The site on this Roadblock/LAMTOR2 domain-containing protein from Gammaproteobacteria posed a problem of mixed chemistry. Its helices presented hydrophobic side chains among serines and lysines, while neighboring loops carried acidic residues. A binder had to cover the nonpolar surface without leaving buried polar groups short of partners.

Target sequence: MAENKVSVLTPKVIKLAAARELDKLMSVATGIESAVLTTEDGFEVAFKSTDETVDPSKLAAMASSLSAISNMSICETNLGTEYNSIIIESDKGYIVIMDIDNEAFPMILNVVASKNAVLGQILYHARAVVDAFNSKV

Starting minibinder, 89 residues: GEARRERRRRAILGALPRVLEVQRRRAEAINERRKRYARREYEEALRRGLGASREAYEAQIRLIREEYEDGAIEMERILREVFQENADR

Folding the sequences together gives this model.
């Protein structure tokens, strides 16, 4: 009986928009197995998965930690202050993590895809989710 | 073999303290930013005469603190669980 902590600071409109964007992502990209949108500190905002055994709270926590370390790495190597994407490739698939720079409600997107996914397509569609939430030009 | 599994276990559990420290620092930074944003919004409303409420602002600060404190405990629990489960595989 696992209870996921959901931030009380997350507006309902953001939760609904996030769920809609993940539904869209899952429908347009072949091979995506799971996707979670999280707060910067690692708590679930929205989650979709084809595998009922996936624990979104664990995915969210790992995405937050990886995001933090990756930003530190970018900064320490003088490549800027923030990463654009994190790509982890294994024998069985990919993890793609992208930062959503929304002033009012920043988030992190974490996408898990199988090896039959086309990485370029995953990146394209994940970026579309990010762009939907980037609030200012 | 067994030696490889043991090296893997040690590596995973050995990394946990640093990951917890990184996450703690990130959560602290986010908490401070949220407090600054809430204060900025309140002060702007005061300056523009837009119906600022000190009580609402103070309630917002309490909610930010509570979420930070509760979240830090839960995040540590989750990370310890994930690392231990993976180390045991």
């Amino acid at each position: 009986m696992a209870e996921n902590k959901v931030s009380v600071l997350t507006p309902k409109v953001i939760k609904l928009a996030a769920a809609r964007e993940l539904d869209k992502l899952m429908s347009v990209a072949t091979g995506i197995e799971s996707a979670v949108l999280t707060t910067e500190d690692g708590f679930e905002v929205a989650f979709k998965s084809t595998d009922e055994t996936v624990d979104p709270s664990k995915l969210a926590a790992m995405a937050s930690s990886l995001s933090a370390i990756s930003n530190m790495s970018i900064c320490e190597t003088n490549l800027g202050t923030e990463y654009n994407s994190i790509i982890i490739e294994s024998d069985k698939g990919y993890i793609v993590i992208m930062d959503i720079d929304n002033e009012a409600f920043p988030m992190i997107l974490n996408v898990v895809a199988s090896k039959n996914a086309v990485l370029g397509q995953i990146l394209y569609h994940a970026r579309a989710v990010v762009d939907a939430f980037n609030s200012k030009v | 073999g067994e030696a490889r599994r043991e090296r893997r276990r040690r590596a995973i559990l050995g990394a946990l303290p640093r990951v917890l420290e990184v996450q703690r620092r990130r959560a602290e930074a986010i908490n401070e930013r949220r407090k600054r944003y809430a204060r900025r919004e309140y002060e702007e409303a005061l300056r523009r005469g837009l119906g600022a409420s000190r009580e609402a602002y103070e309630a917002q600060i309490r909610l930010i603190r509570e979420e930070y404190e509760d979240g830090a405990i839960e995040m540590e629990r989750i990370l310890r669980e994930v690392f231990q489960e993976n180390a045991d595989r």

Every structure and effect on binding described here was computed, not measured. The binder met the target with two helices. Each candidate was made from, and compared with, the best design up to that point, called the parent sequence.

## Candidate 1: R40K, G71M, I78Y

On binder helix 2, Gly71 grazed target Lys5 and Phe43, and Ile78 rested against target Ser57 and Lys58. Arg40, on helix 1, had no steady partner. Together the mutations were predicted to be very harmful and were dropped. No reliable bound arrangement emerged. The larger side chains at 71 and 78 may have crowded the interface, but no mutation could be blamed individually.

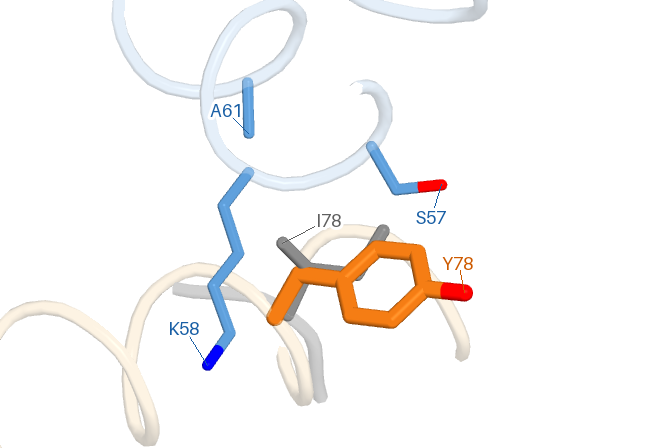
I78Y beside target Ser57, Lys58 and Ala61, with the old side chain in gray, the new one in orange and target residues in blue. These views use one predicted model apiece and draw its polar contacts as dashes; a bond that most other predictions lack is treated as absent in the text.

## Candidate 2: I30K

Ile30, on binder helix 1, lay against the target's acidic loop at Glu40 and Asp41. Lysine ranked about the same and was not kept. It preserved that packing and added a backbone hydrogen bond to Glu40 and a salt bridge to Asp41. Binder Glu67 lost its contacts with target Ser7 and Leu9, which may have offset the gain.

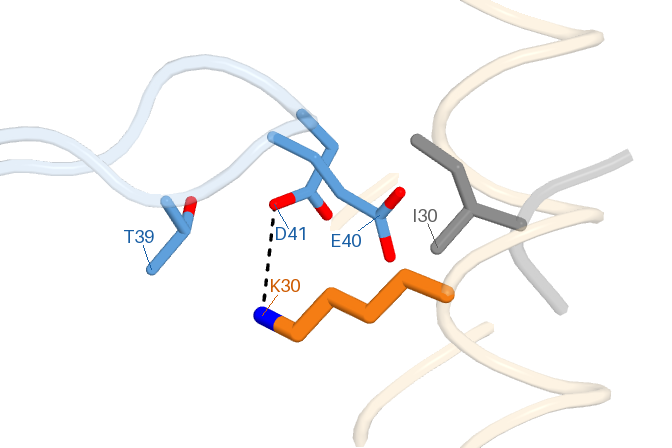
I30K with target Thr39, Glu40 and Asp41.

## Candidate 3: L63M

Leu63, on binder helix 2, only brushed target Leu9. Methionine was predicted to be harmless but no improvement, so the parent sequence stood. It reached both Val8 and Leu9 of the target, suggesting that extra packing here was worth little.

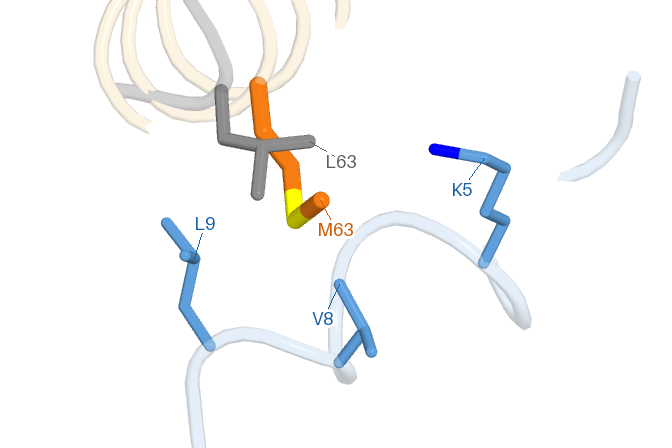
L63M near target Lys5, Val8 and Leu9.

## Candidate 4: M75T

Met75, on binder helix 2, covered target Gly42, Phe43 and Ala61. Threonine was computed to be unfavorable and was rejected. The binder could no longer be placed with confidence, probably because a short, polar side chain could not span this nonpolar patch.

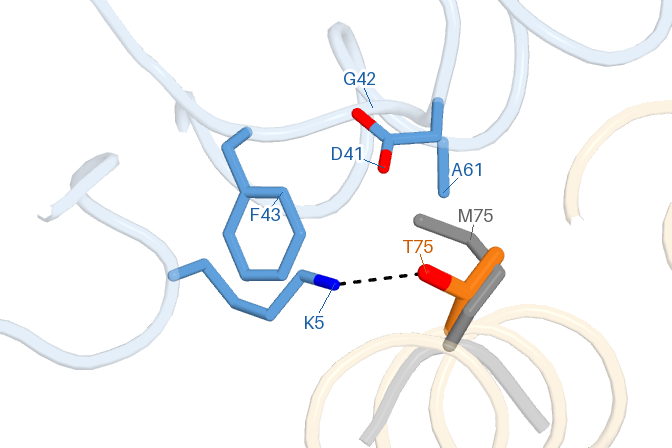
M75T facing target Gly42, Phe43 and Ala61.

## Candidate 5: E74R

Glu74, on binder helix 2, leaned on target Lys5 and Phe43. Reversing its charge left the ranking essentially unchanged, and glutamate stayed. Arginine held Phe43 but not Lys5, and binder Glu67 stopped packing against target Ser7. The sign of the charge at 74 seemed unimportant.

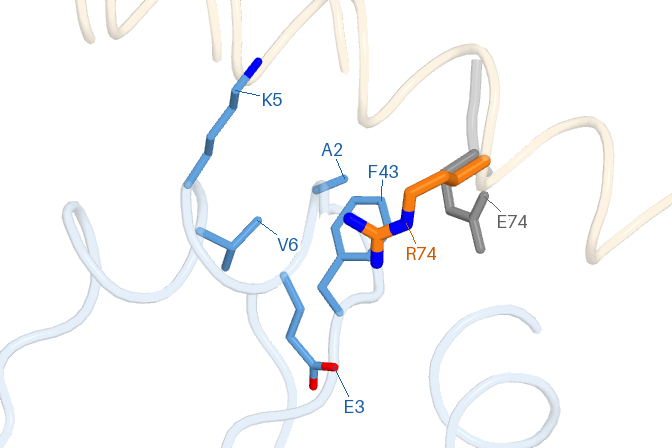
E74R with target Lys5, Val6 and Phe43.

## Candidate 6: Q23H, E74Y, E85Y

Gln23, on binder helix 1, hydrogen-bonded to target Ser64, Ser65 and the Asp41 backbone. On helix 2, Glu74 touched target Lys5 and Phe43, and Glu85 paired with target Lys58. The candidate was expected to be a weaker binder and was set aside. It gave no dependable complex. Disrupting the Gln23 network was one plausible cause, though that mutation was not isolated.

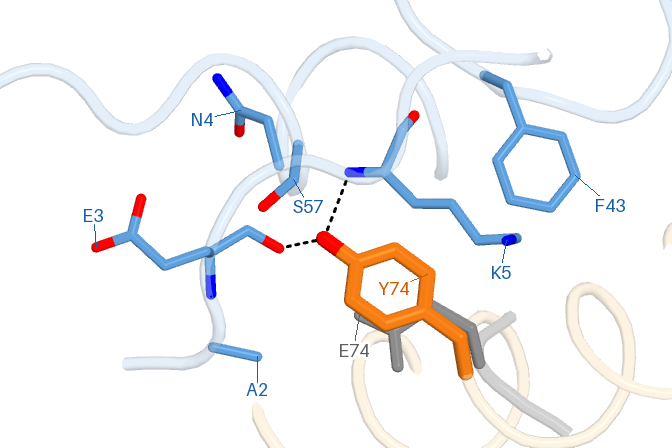
E74Y near target Lys5, Phe43 and Ser57.

## Candidate 7: E85M

Binder Glu85 formed a salt bridge with target Lys58. Methionine was computed to be neutral and was not adopted. It hardly reached Lys58, and binder Glu67 lost its hydrogen bond to target Ser7. The bridge appeared dispensable, perhaps because binder Glu81 also paired with that lysine.

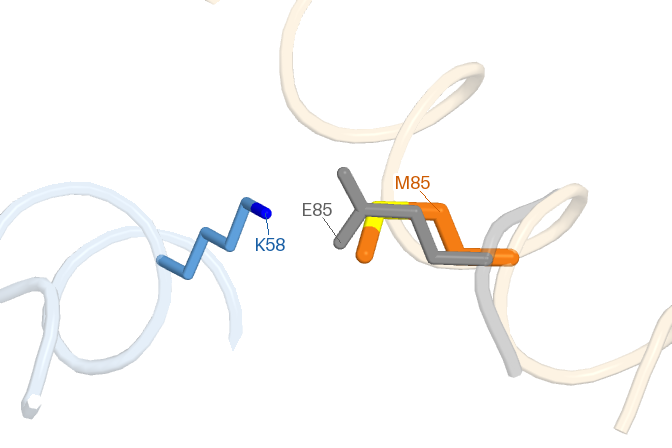
E85M beside target Lys58.

## Candidate 8: R26Y, R40N, M75Y

Arg26, on binder helix 1, hydrogen-bonded to target Ser67 and the Ser64 backbone and lay over Ala68. Binder Arg40 had no lasting contact, while Met75 covered target Gly42, Phe43 and Ala61. This combination ranked far worse and was discarded. Its placement was uncertain. A rigid ring may have fitted poorly where methionine had been, but the three effects could not be separated.

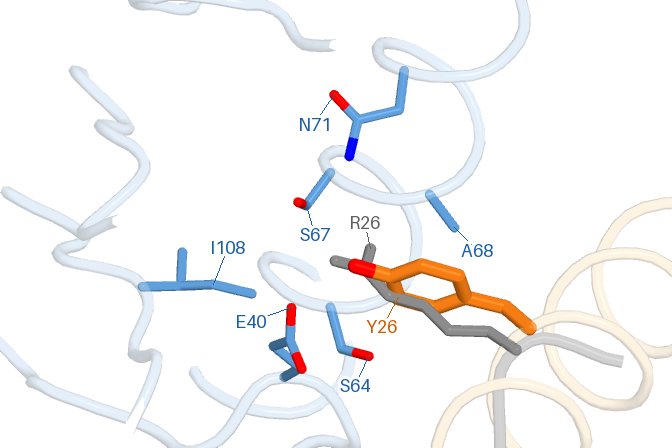
R26Y among target Glu40, Ser64, Ser67 and Ala68.

## Candidate 9: R26T, M75A, L79I

Binder Arg26 engaged target Ser64, Ser67 and Ala68. On helix 2, Met75 and Leu79 shared target Ala61, with Met75 also reaching Gly42 and Phe43. The mutations were expected to hurt badly, and none was retained. No convincing bound structure resulted. Shortening Met75 was a reasonable suspect given M75T, although the other mutations may have contributed.

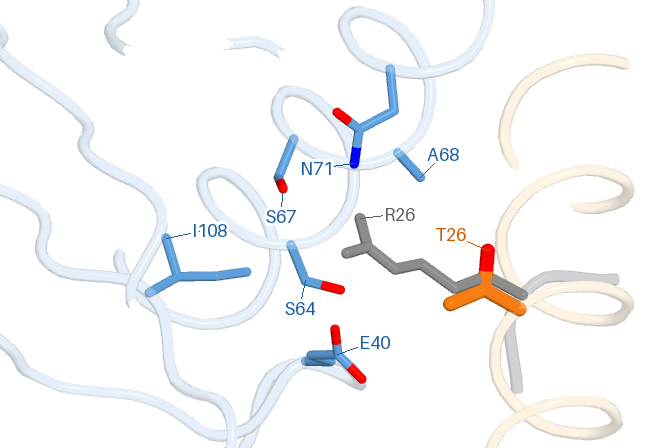
R26T with target Glu40, Ser64, Ser67 and Ala68.

## Candidate 10: I30V

Binder Ile30 sat against target Glu40 and Asp41. With valine the design ranked far better and became the parent sequence. Val30 kept both contacts. Elsewhere, binder Val22 gained target Ile69, binder Tyr37 gained target Ala104, and binder Glu67 traded target Ser7 for a salt bridge with Lys5. Removing one carbon may have let the helices settle more snugly across the site.

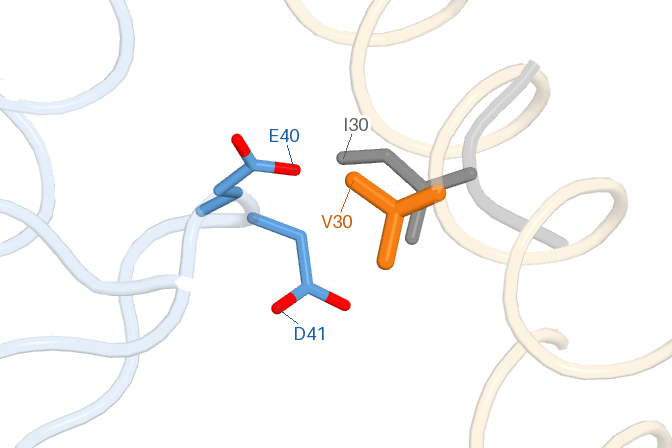
I30V against target Glu40 and Asp41.

## Candidate 11: E85Y

This mutation replaced binder Glu85, a salt-bridge partner of target Lys58. It was predicted to be harmful and was rejected. Tyrosine found no stable contact. Since methionine had given up the same bridge without penalty in the earlier parent sequence, the contacts did not fully explain the result.

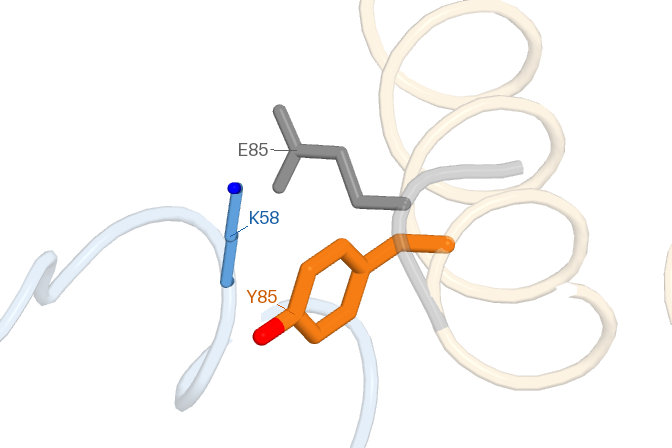
E85Y beside target Lys58.

## Candidate 12: R18F, R33H, E76D

Binder Arg18 on helix 1 and Glu76 on helix 2 had no steady partners, while Arg33 on helix 1 paired with target Glu40. The set was computed to be favorable, and all three mutations were carried forward. Phe18 settled onto target Ile69 and Met72, His33 hydrogen-bonded to the target's Glu103 backbone and touched Pro106, and Asp76 remained unengaged. Binder Leu63, Glu67 and Leu79 lost their respective links to target Val8, Lys5 and Ala61. The new hydrophobic cover from Phe18 was a plausible but unproven source of the gain.

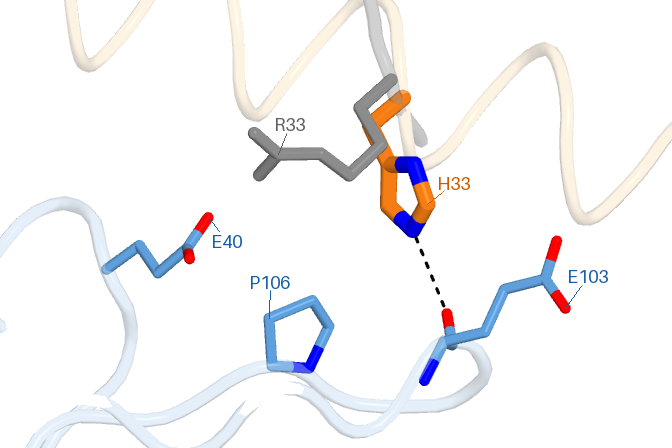
R33H with target Glu40, Glu103 and Pro106.

## Candidate 13: H33R

Binder His33 contacted the target's Glu103 backbone and Pro106. Restoring arginine was predicted to make little difference, so histidine remained. Arginine kept Pro106 and recovered the Glu40 salt bridge, while helix 2 regained contacts with target Val8 and Lys5. The preceding gain therefore probably owed more to R18F, E76D or both.

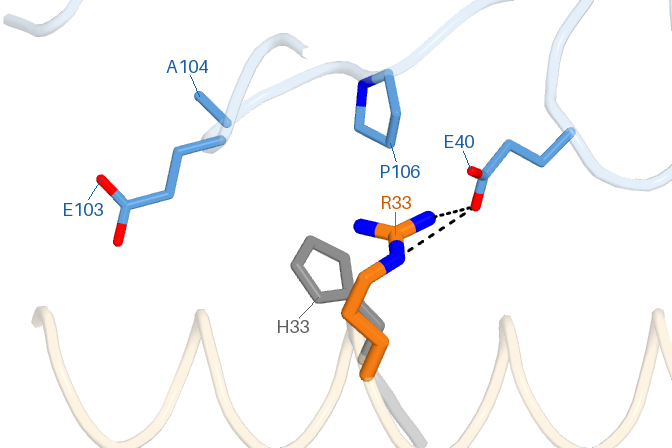
H33R near target Glu40, Glu103, Ala104 and Pro106.

## Candidate 14: E67A

Glu67, on binder helix 2, now lay against target Val8 and Leu9. Alanine was predicted to be helpful and entered the parent sequence. It nestled against target Lys5, Val6 and Leu9, and binder Leu63 regained target Val8. A methyl group likely suited this largely nonpolar surface better than a carboxylate, which is costly to shield from water.

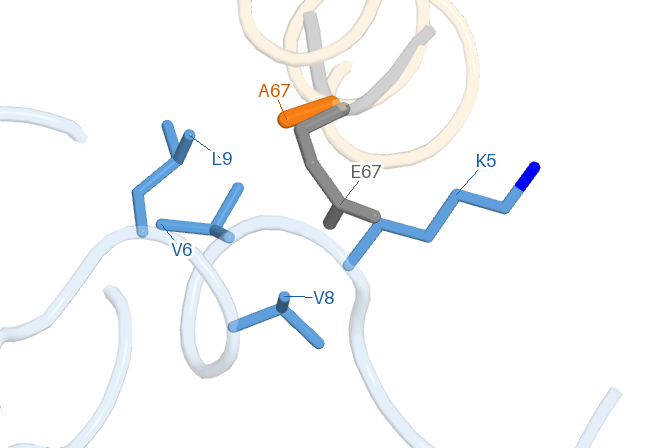
E67A facing target Lys5, Val6, Val8 and Leu9.

## Candidate 15: A27E

Ala27, on binder helix 1, made only glancing contact with target Asp41. Glutamate was expected to hurt and was not kept. Its contact was equally marginal, although binder Arg26 added packing against target Ser67. Repulsion from the acidic loop was the likely cost.

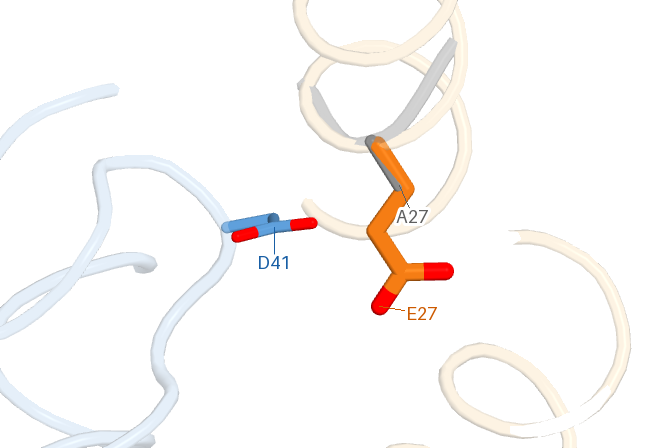
A27E beside target Asp41.

## Candidate 16: R26K

Binder Arg26 now hydrogen-bonded to target Ser67 and the Glu40 backbone, and lay along Glu40 and Ala68. Lysine ranked about level, leaving the parent sequence unchanged. It retained the packing without either hydrogen bond, suggesting that those bonds contributed little overall.

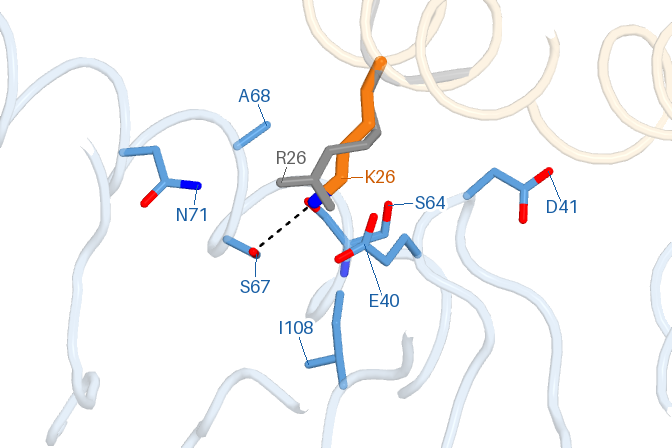
R26K among target Glu40, Ser67 and Ala68.

## Candidate 17: V19H

Val19, on binder helix 1, just reached target Ser65. The histidine variant ranked worse and was dropped. His19 only skimmed target Ser65 and Ile69, while binder Val22 lost target Ile69 and binder Ala67 lost target Val6. The larger, polar ring may have disturbed the fit without adding useful contact.

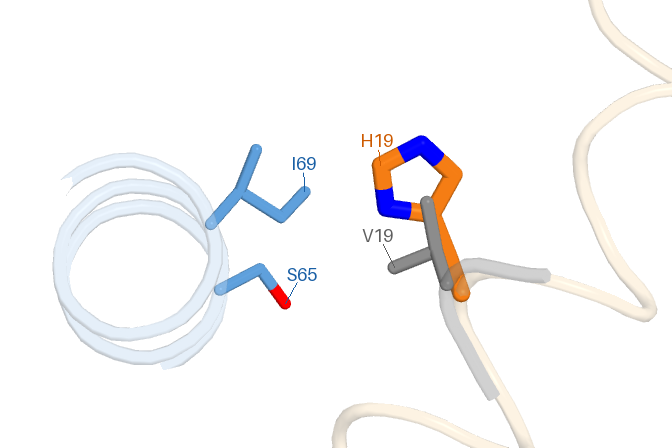
V19H near target Ser65 and Ile69.

## Candidate 18: F18V, R26Q, V82Q

Binder Phe18 covered target Ile69, and Arg26 engaged target Glu40, Ser67 and Ala68. Val82, on helix 2, rested on target Lys58 and Met62. The candidate was expected to be a weaker binder and was rejected. Val18 had no steady contact, while Gln26 kept Ala68 and the Glu40 backbone bond. Gln82 stayed on Lys58 and bonded to its backbone but left Met62, and binder Glu81 lost Lys58. Reduced hydrophobic packing at 18 and 82 may have been responsible, though neither mutation was tested alone.

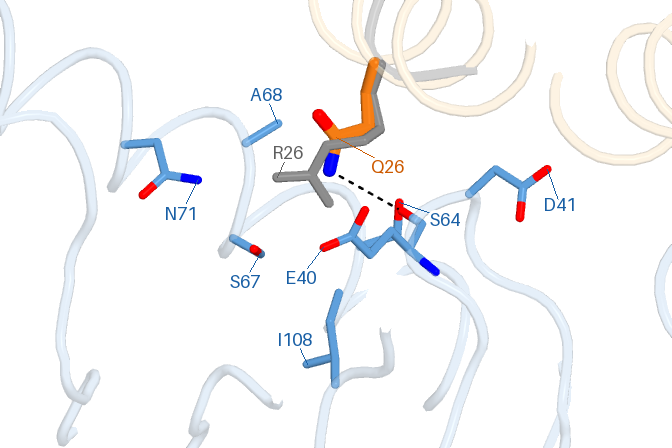
R26Q with target Glu40, Ser67 and Ala68.

## Candidate 19: R26T

Binder Arg26, in contact with target Glu40, Ser67 and Ala68, was shortened to threonine. The mutation was predicted to be harmless but brought no gain, so arginine stayed. Thr26 made only faint contacts. Binder Gln23 lost its bond to target Ser65, Glu66 its bridge to target Lys5, and Ile78 its packing against target Lys58. This tolerance pointed toward M75A or L79I in candidate 9, although the parent sequence differed.

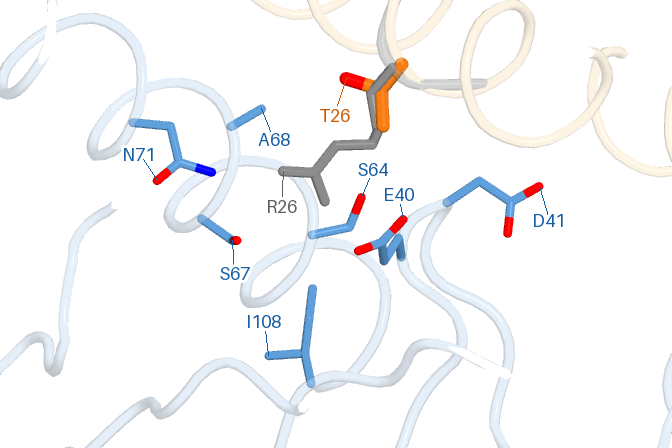
R26T near target Glu40, Asp41, Ser64 and Ala68.

## The resulting design

Candidate 14 was the best overall. It carried R18F, I30V, R33H, E67A and E76D, ranked far better than the start, and had a confidently predicted interface.

Final sequence: GEARRERRRRAILGALPFVLEVQRRRAEAVNEHRKRYARREYEEALRRGLGASREAYEAQIRLIREAYEDGAIEMDRILREVFQENADR

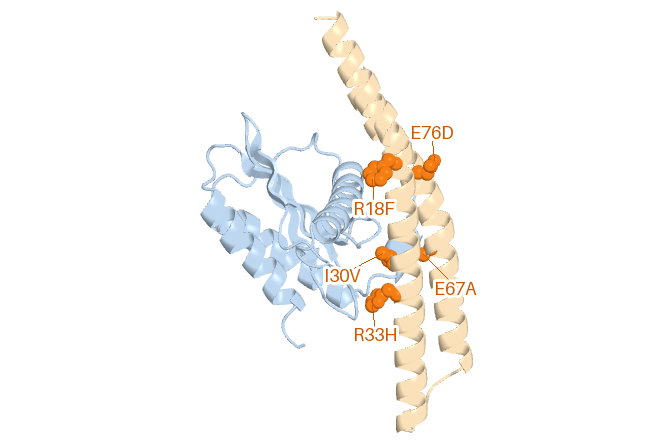
The final complex, with the target in pale blue, the binder in pale orange and side chains that differ from the start as orange spheres.

The predictions favored nonpolar side chains of closely matched size: valine at binder position 30 against target Glu40 and Asp41, alanine at 67 against target Val6 and Leu9, and methionine at 75 over target Gly42, Phe43 and Ala61. Combined mutations gave less direct support to binder Phe18 on target Ile69, Val82 on target Met62, and Gln23 as a hydrogen-bonding partner for target Asp41, Ser64 and Ser65.

Binder positions 26, 33, 63 and 74 tolerated the single mutations tried, and an extra salt bridge did not reliably improve the ranking. The predictions favored avoiding a short polar residue at 75, an acid at 27 beside the target's acidic loop, histidine at 19 and tyrosine at 85.